The target is a DUF1842 domain-containing protein from Chromatiaceae.

Target sequence: MKAMETEFYLVKLDFRPEIAGAGSMTLQLAVNPKRGTLNGRAEGLMRLGILQGSHFSANASGNLYKTGLKSMTRVVGMEGRATVSVPPPETGCYLTTFKASFAIDDDWNGVGSFAAGANIYDCHVTRAG

Starting minibinder: NNEEVMKELEELKKALKKAMASGDFELSMRYAVRLIRRIFKDQLSQEKLEKFFKELSKEDEEEEKKKNN

A model of the two together, with the target as the first chain:
């Protein structure tokens, strides 16, 4: 029965832009601490070099490594697929690559970046809720 | 292109170590994020990520011992 006990915990992270109005997202994670793996879903907004931003959603998986360092206790790399919605008056969406990379302390605070496509958005990372 | 990747990783490693030595934790985290992104861009192995941070943690521990002596 021990093998069927919860091996995962849930974390929700806010990625807030370092540059106001650039790109932000929320990342909801299921973390397997024994395997050092994560699975997650992201929803966010990014500016694609136009006046209006583009919304996206993504699924991703990745790896978490516990560093043993004092302040940067976890490092994470994730990749997956994003669906990006175009702003009006155009219609539709497209699929692209999703990547997220972040370095955090024991409280899940730190810095990170994400990309849904070609542009990389640097963010501060905090735990939501 | 492989040679260019290794050069970029070495430069990021040096920058990360310098930021850690100066005690600038946010800058340290920022360079760590860039390193992670570079490692996963070319599908370099998880093994390299673990090796790098394992070595970094060992070096940081050794510096802490010197401060206490």
């Amino acid at each position: 029965m021990k093998a069927m006990e919860t091996e995962f915990y849930l974390v929700k992270l806010d990625f807030r832009p370092e540059i106001a109005g650039a790109g932000s997202m929320t990342l909801q994670l299921a973390v397997n601490p024994k395997r050092g793996t994560l699975n997650g879903r992201a929803e966010g907004l990014m500016r694609l070099g136009i006046l209006q931003g583009s919304h996206f959603s993504a699924n991703a998986s990745g790896n978490l490594y516990k560093t043993g360092l004092k302040s940067m206790t976890r490092v994470v790399g994730m990749e997956g697929r994003a669906t990006v919605s175009v702003p009006p008056p155009e219609t539709g969406c497209y699929l692209t690559t999703f990547k997220a990379s972040f370095a955090i302390d024991d409280d899940w605070n730190g810095v990170g970046s994400f990309a849904a496509g070609a542009n990389i958005y640097d963010c501060h990372v905090t735990r939501a809720g | 292109n492989n040679e260019e990747v290794m050069k970029e990783l070495e430069e990021l490693k040096k920058a990360l170590k310098k930021a850690m030595a100066s005690g600038d934790f946010e800058l340290s985290m920022r360079y760590a994020v860039r390193l992670i992104r570079r490692i996963f861009k070319d599908q370099l192995s998880q093994e390299k990520l673990e090796k790098f941070f394992k070595e970094l943690s060992k070096e940081d521990e050794e510096e802490e011992k010197k401060k206490n002596n």

All structures and binding outcomes here are computed predictions, and none comes from an experiment.

## Mutant 1: Met29→Leu, Phe53→Arg

Judged against the starting design, our first template, this pair confers greatly diminished predicted binding. Binder Met29, on helix 2, normally rests against target Met72, Ala103, Ile104, Gly110 and Val111, while Phe53, on helix 3, covers target Tyr65, Thr67 and Val75. The mutant cannot be placed reliably. Both substitutions could disturb largely nonpolar packing, so neither can be singled out.

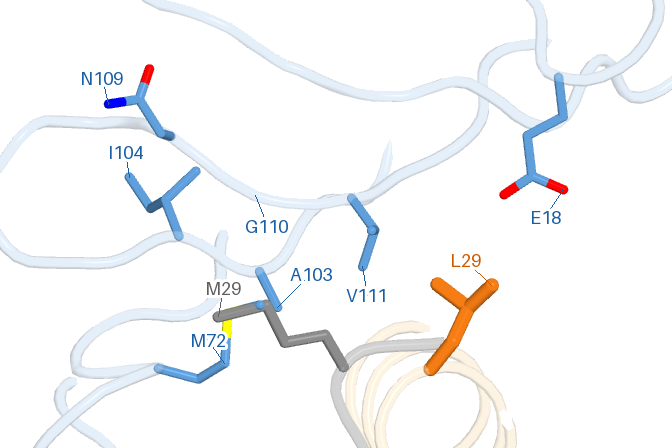
Met29→Leu near target Met72, Ala103 and Val111, with the old side chain gray, the new one orange and target residues blue. These views use one predicted model apiece and draw its polar contacts as dashes; the text follows the consensus of the predictions, so the two can differ.

## Mutant 2: Glu50→Gln

Once Glu50→Gln is made, the modelled interaction is essentially preserved. Either side chain leans from helix 3 onto target Tyr65, suggesting that this contact does not need a charge. The template keeps Glu50.

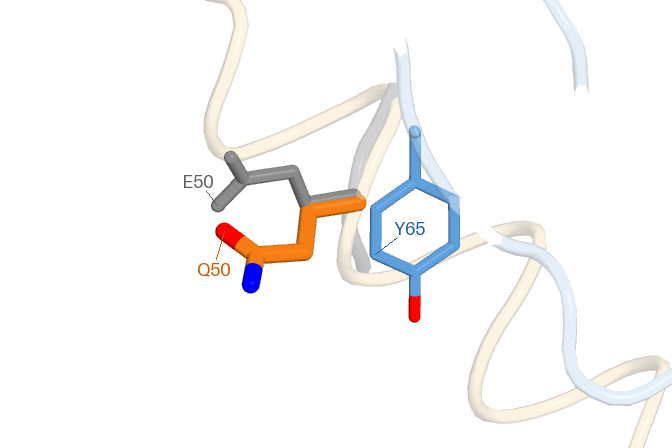
Glu50→Gln beside target Tyr65.

## Mutant 3: Ala32→Arg

Ala32→Arg on the binder sends predicted binding far down. The alanine on helix 2 sits against target Met72, and with arginine no convincing complex emerges. A long, charged side chain probably cannot fit where a methyl group did.

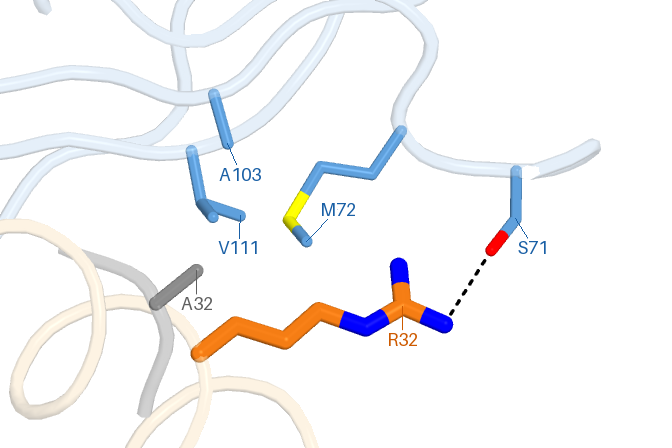
Ala32→Arg near target Ser71, Met72 and Ala103.

## Mutant 4: Phe53→Leu

Compared with the template, Phe53→Leu gives diminished predicted binding. Leucine still meets target Tyr65 but no longer reaches Thr67 or Val75, and binder Ser57 loses its hydrogen bond to the target's Thr67 backbone. Hydrophobicity alone seems insufficient without the ring's reach.

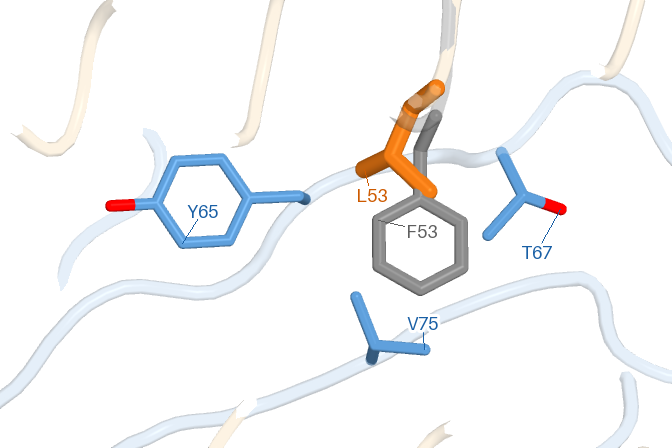
Phe53→Leu with target Tyr65, Thr67 and Val75.

## Mutant 5: Lys41→Glu, Phe53→Val

With both substitutions made, the computed interaction is severely undermined, leaving no dependable binding mode. Lys41, in a binder loop, only grazes target Lys99, whereas Phe53 is well packed. Given the leucine result, the still smaller valine is the likelier culprit, although the charge reversal may contribute.

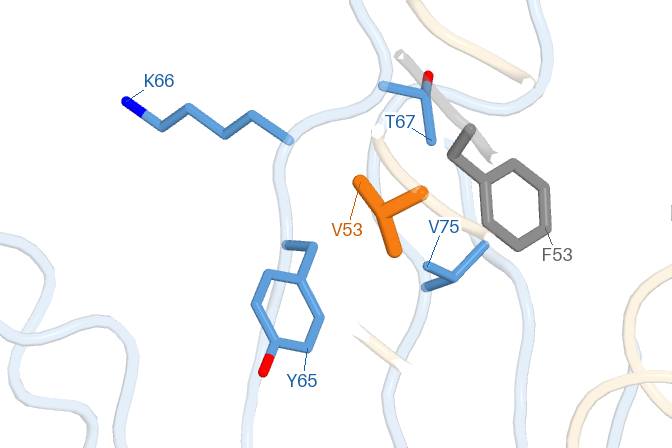
Phe53→Val with target Tyr65, Thr67 and Val75.

## Mutant 6: Phe40→Val

Phe40→Val leaves predicted binding about flat. This binder loop residue trades packing on target Gly77 and a backbone hydrogen bond to target Lys99 for packing against that lysine. The exchange looks roughly even, and Phe40 stays.

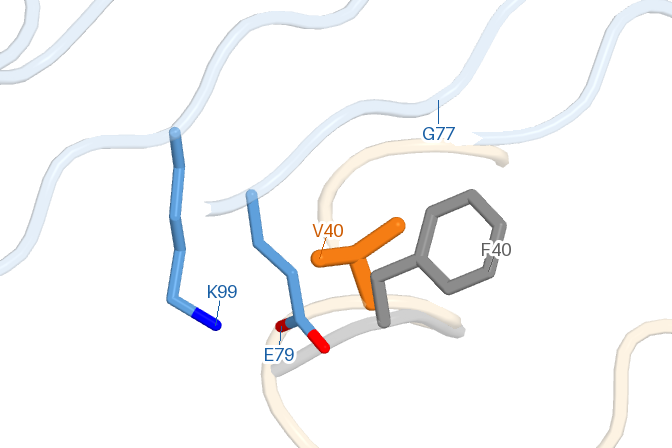
Phe40→Val near target Gly77, Glu79 and Lys99.

## Mutant 7: Met29→Asn

Relative to the template, Met29→Asn confers much weaker predicted binding, and the model finds no trustworthy placement. Asparagine is short and polar, so it presumably cannot replace methionine against the greasy target side chains of Met72, Ala103 and Val111.

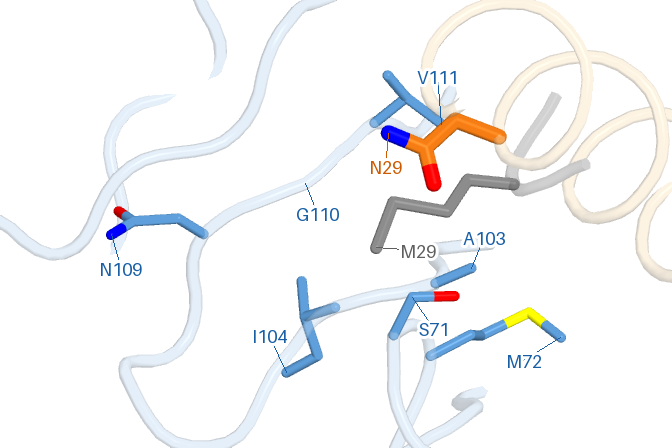
Met29→Asn among target Met72, Ala103, Ile104 and Val111.

## Mutant 8: Asp60→Val

Once Asp60→Val is made, the predicted interaction is strengthened, and this mutant becomes the template. The aspartate on helix 3 lies against target Leu69, but valine makes no consistent target contact in this model. Removing a charge beside leucine might help, though the contacts do not explain the gain.

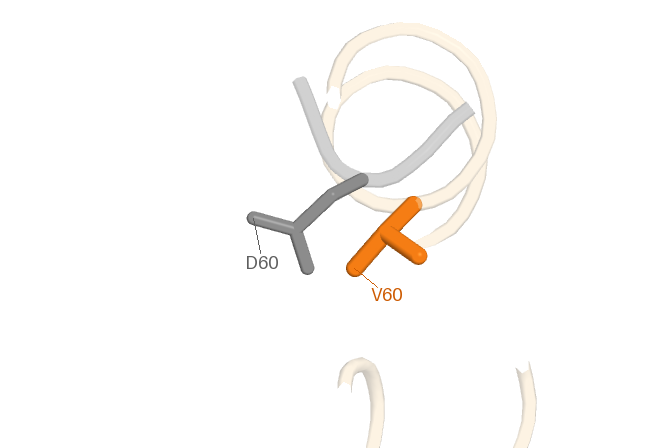
Asp60→Val, with the old binder laid onto the new pose and no target residue near enough to draw.

## Mutant 9: Gln46→Asn

Gln46→Asn on helix 3 brings expected binding down. In the new template, glutamine touches target Tyr65 and Lys66 and hydrogen-bonds to the Lys66 backbone. Asparagine rests on target Asn63 instead. It has the same amide but one less methylene, so the problem is probably reach.

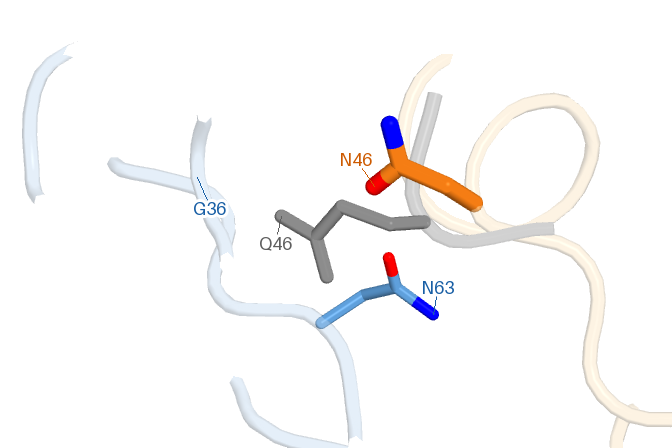
Gln46→Asn near target Gly36 and Asn63, with the old binder laid onto the new pose.

## Mutant 10: Phe25→Ile

Against the template, Phe25→Ile confers no real change in predicted binding. Both side chains contact target Ser71 from helix 2, so an aromatic ring appears dispensable here. Phe25 is retained.

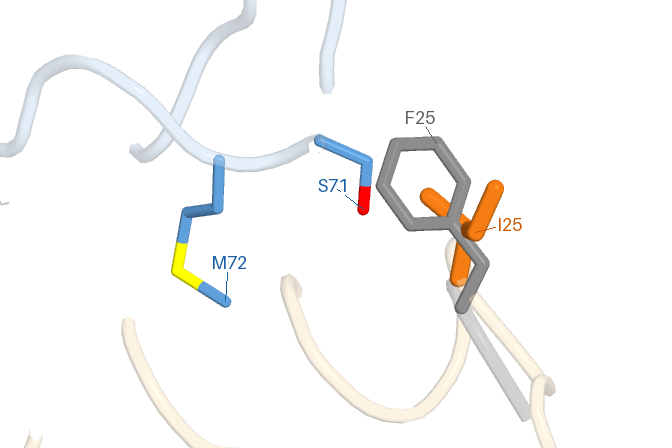
Phe25→Ile beside target Ser71 and Met72.

## Mutant 11: Met20→Tyr

With Met20→Tyr in place, the modelled interaction is stronger. In the template, this helix 1 methionine only brushes target Leu69. Tyrosine packs against it and hydrogen-bonds to the backbone of target Lys70, while binder Leu16 gains contact with target Met72. A ring with a polar tip seems well suited to a loop offering both a leucine and accessible backbone. Tyr20 joins Val60 in the template.

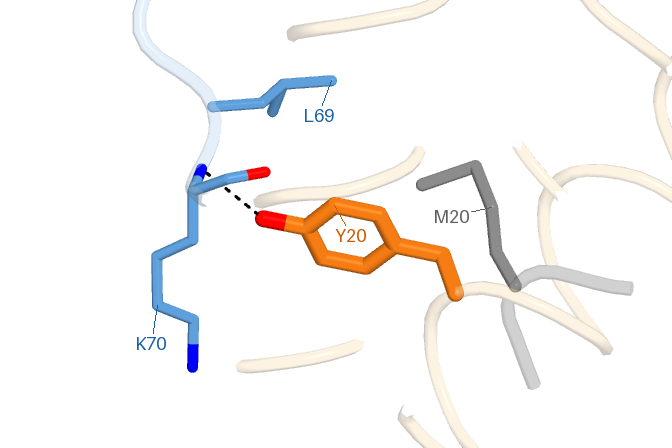
Met20→Tyr with target Leu69 and Lys70.

## Mutant 12: Arg30→Ala

Arg30→Ala on helix 2 takes predicted binding down. Arginine forms salt bridges with target Glu18 and Asp122, lies across Val111 and hydrogen-bonds to the backbone of Gly112 and Cys123. Alanine keeps only a glancing contact with Val111, so losing that network is the likely cost.

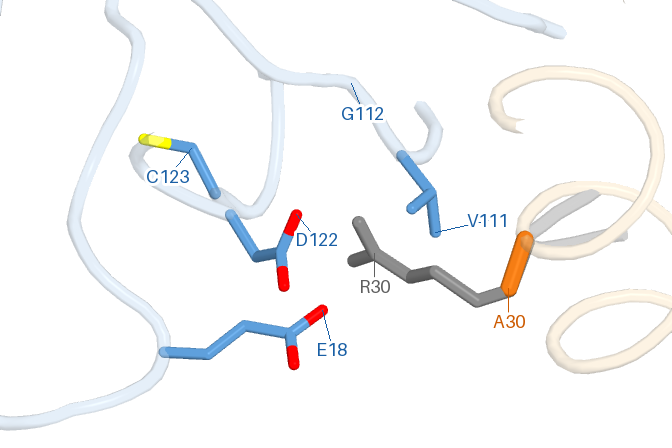
Arg30→Ala facing target Glu18, Val111 and Asp122.

## Mutant 13: Arg30→Lys

Judged against the template, Arg30→Lys gives about the same computed binding. Lysine preserves the salt bridge to target Glu18 and the packing on Val111, but not the Asp122 bridge or backbone hydrogen bonds. Read alongside the alanine mutant, this suggests that a long, positive side chain supplies most of what matters. Arg30 stays.

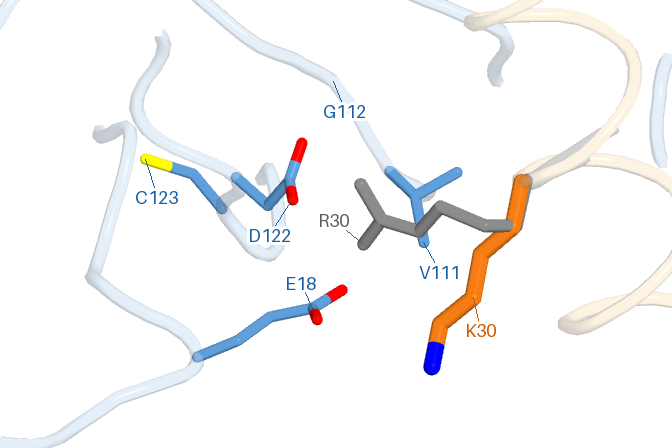
Arg30→Lys facing target Glu18, Val111 and Asp122.

## Mutant 14: Met29→Phe

Once Met29→Phe is made, the predicted interaction is weakened. The ring keeps methionine's partners and adds target Val111, yet binder Leu16 loses target Met72 and binder Glu26 loses target Val111. Perhaps the rigid ring props its neighbours away from a surface that flexible methionine can mould to.

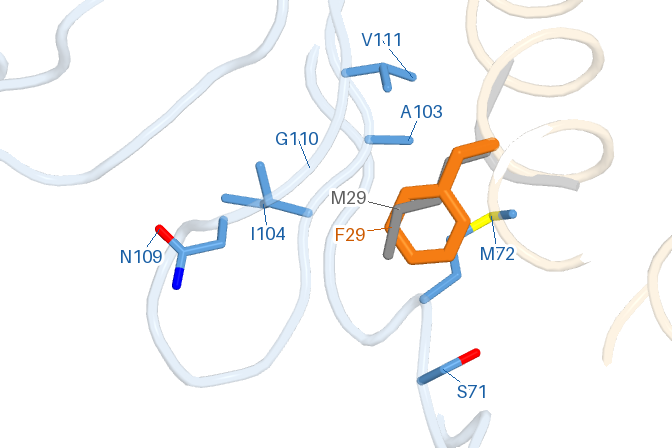
Met29→Phe among target Met72, Ala103, Ile104 and Val111.

## Mutant 15: Phe25→Leu, Glu64→Asp

This pair puts predicted binding below the template's. Leu25 still meets target Ser71, although binder Met29 no longer does. On helix 3, Glu64 just skims target Lys70, and aspartate has no lasting partner. These small changes neither clearly explain the decline nor show which substitution causes it.

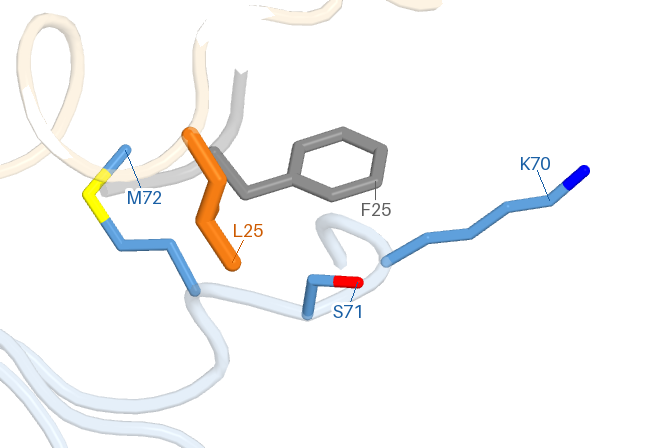
Phe25→Leu near target Lys70, Ser71 and Met72.

## Mutant 16: Gln46→Thr, Leu49→His

Together, these helix 3 substitutions confer sharply diminished predicted binding. Gln46, which in this template hydrogen-bonds to target Asn63, gives way to a threonine that hardly reaches it. Binder Leu49 spans target Asn63, Leu64, Tyr65 and Val75, whereas histidine holds only Tyr65, albeit with a hydrogen bond. Shorter reach and lost nonpolar packing may both contribute.

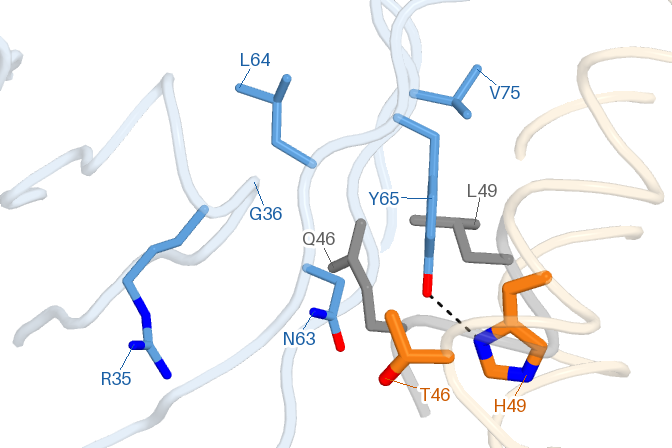
Leu49→His and Gln46→Thr near target Asn63, Leu64, Tyr65 and Val75.

## Mutant 17: Tyr20→Glu, Phe53→Ile

After these substitutions, the modelled interaction is badly undermined, and the binder's position becomes uncertain. Glutamate puts a charge where a ring met target Leu69, and isoleucine removes the ring covering target Tyr65 and Val75. Either could hurt, and their shares cannot be separated.

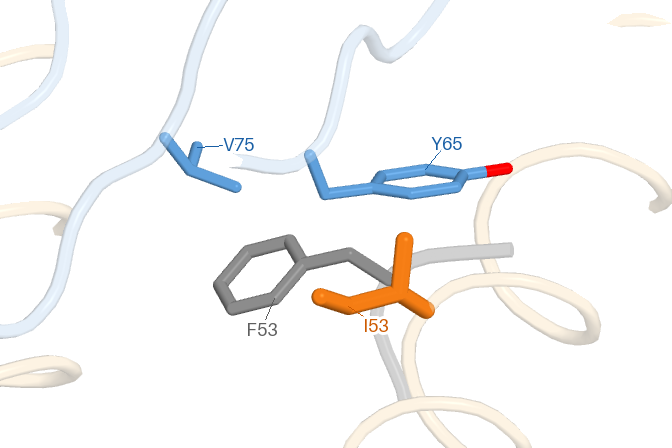
Phe53→Ile near target Tyr65 and Val75, with the mutant laid onto the template's pose.

## Mutant 18: Phe40→Tyr, Glu64→Tyr

These two tyrosines bring predicted binding up, and both are kept. Phe40 offers a backbone hydrogen bond to target Lys99, whereas Tyr40 lies across target Gly62, Asn63, Gly77, Met78 and Glu79, hydrogen-bonding to both backbone and side chain of Asn63. The glycines plausibly leave room for a flat ring. Binder Lys41 also gains target Glu79, though binder Tyr20 loses its hydrogen bond. Tyr64 has no persistent target contact, making Tyr40 the likelier contributor, but neither is tested alone.

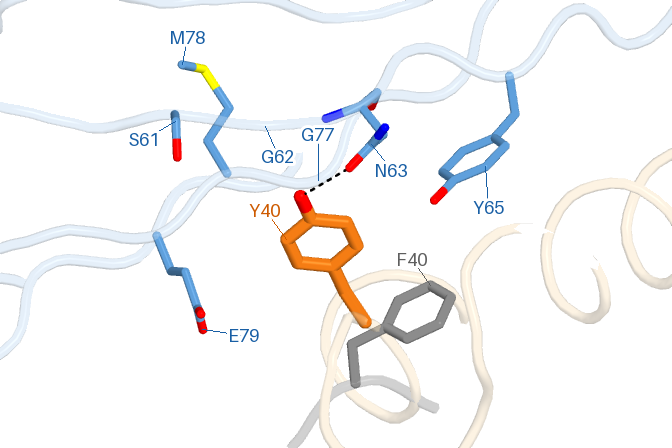
Phe40→Tyr with target Gly62, Asn63, Gly77 and Glu79.

## What the predictions favor

The best design carries Met20→Tyr, Phe40→Tyr, Asp60→Val and Glu64→Tyr. It is predicted to bind far better than the start, with a confidently modelled interface.

Final sequence: NNEEVMKELEELKKALKKAYASGDFELSMRYAVRLIRRIYKDQLSQEKLEKFFKELSKEVEEEYKKKNN

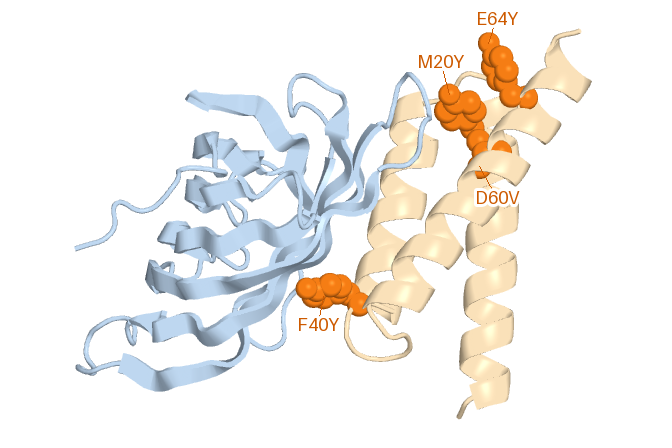
The final complex, with the target pale blue, the binder pale orange and side chains that differ from the start as orange spheres.

The predictions favor closely fitted nonpolar packing on the target's strands and the adjoining loop. On the binder, that means flexible Met29 and small Ala32 by target Met72, aromatic Phe53 over target Tyr65 and Val75, and probably Leu49. Binder Val33 and Ile36 also cover the strands but are never varied.

Around this core, the models prefer arginine or lysine at binder position 30 for target Glu18, glutamine's reach at 46, and tyrosine at 20 and probably 40. Valine is preferred to aspartate at 60, and in the final model it does touch target Leu69. Binder positions 25 and 50 tolerate isoleucine and glutamine, respectively.

To preserve predicted binding, avoid a short polar residue or a rigid ring at 29, a large charged residue at 32, truncation at 30 or 46, and smaller aliphatic replacements for the ring at 53.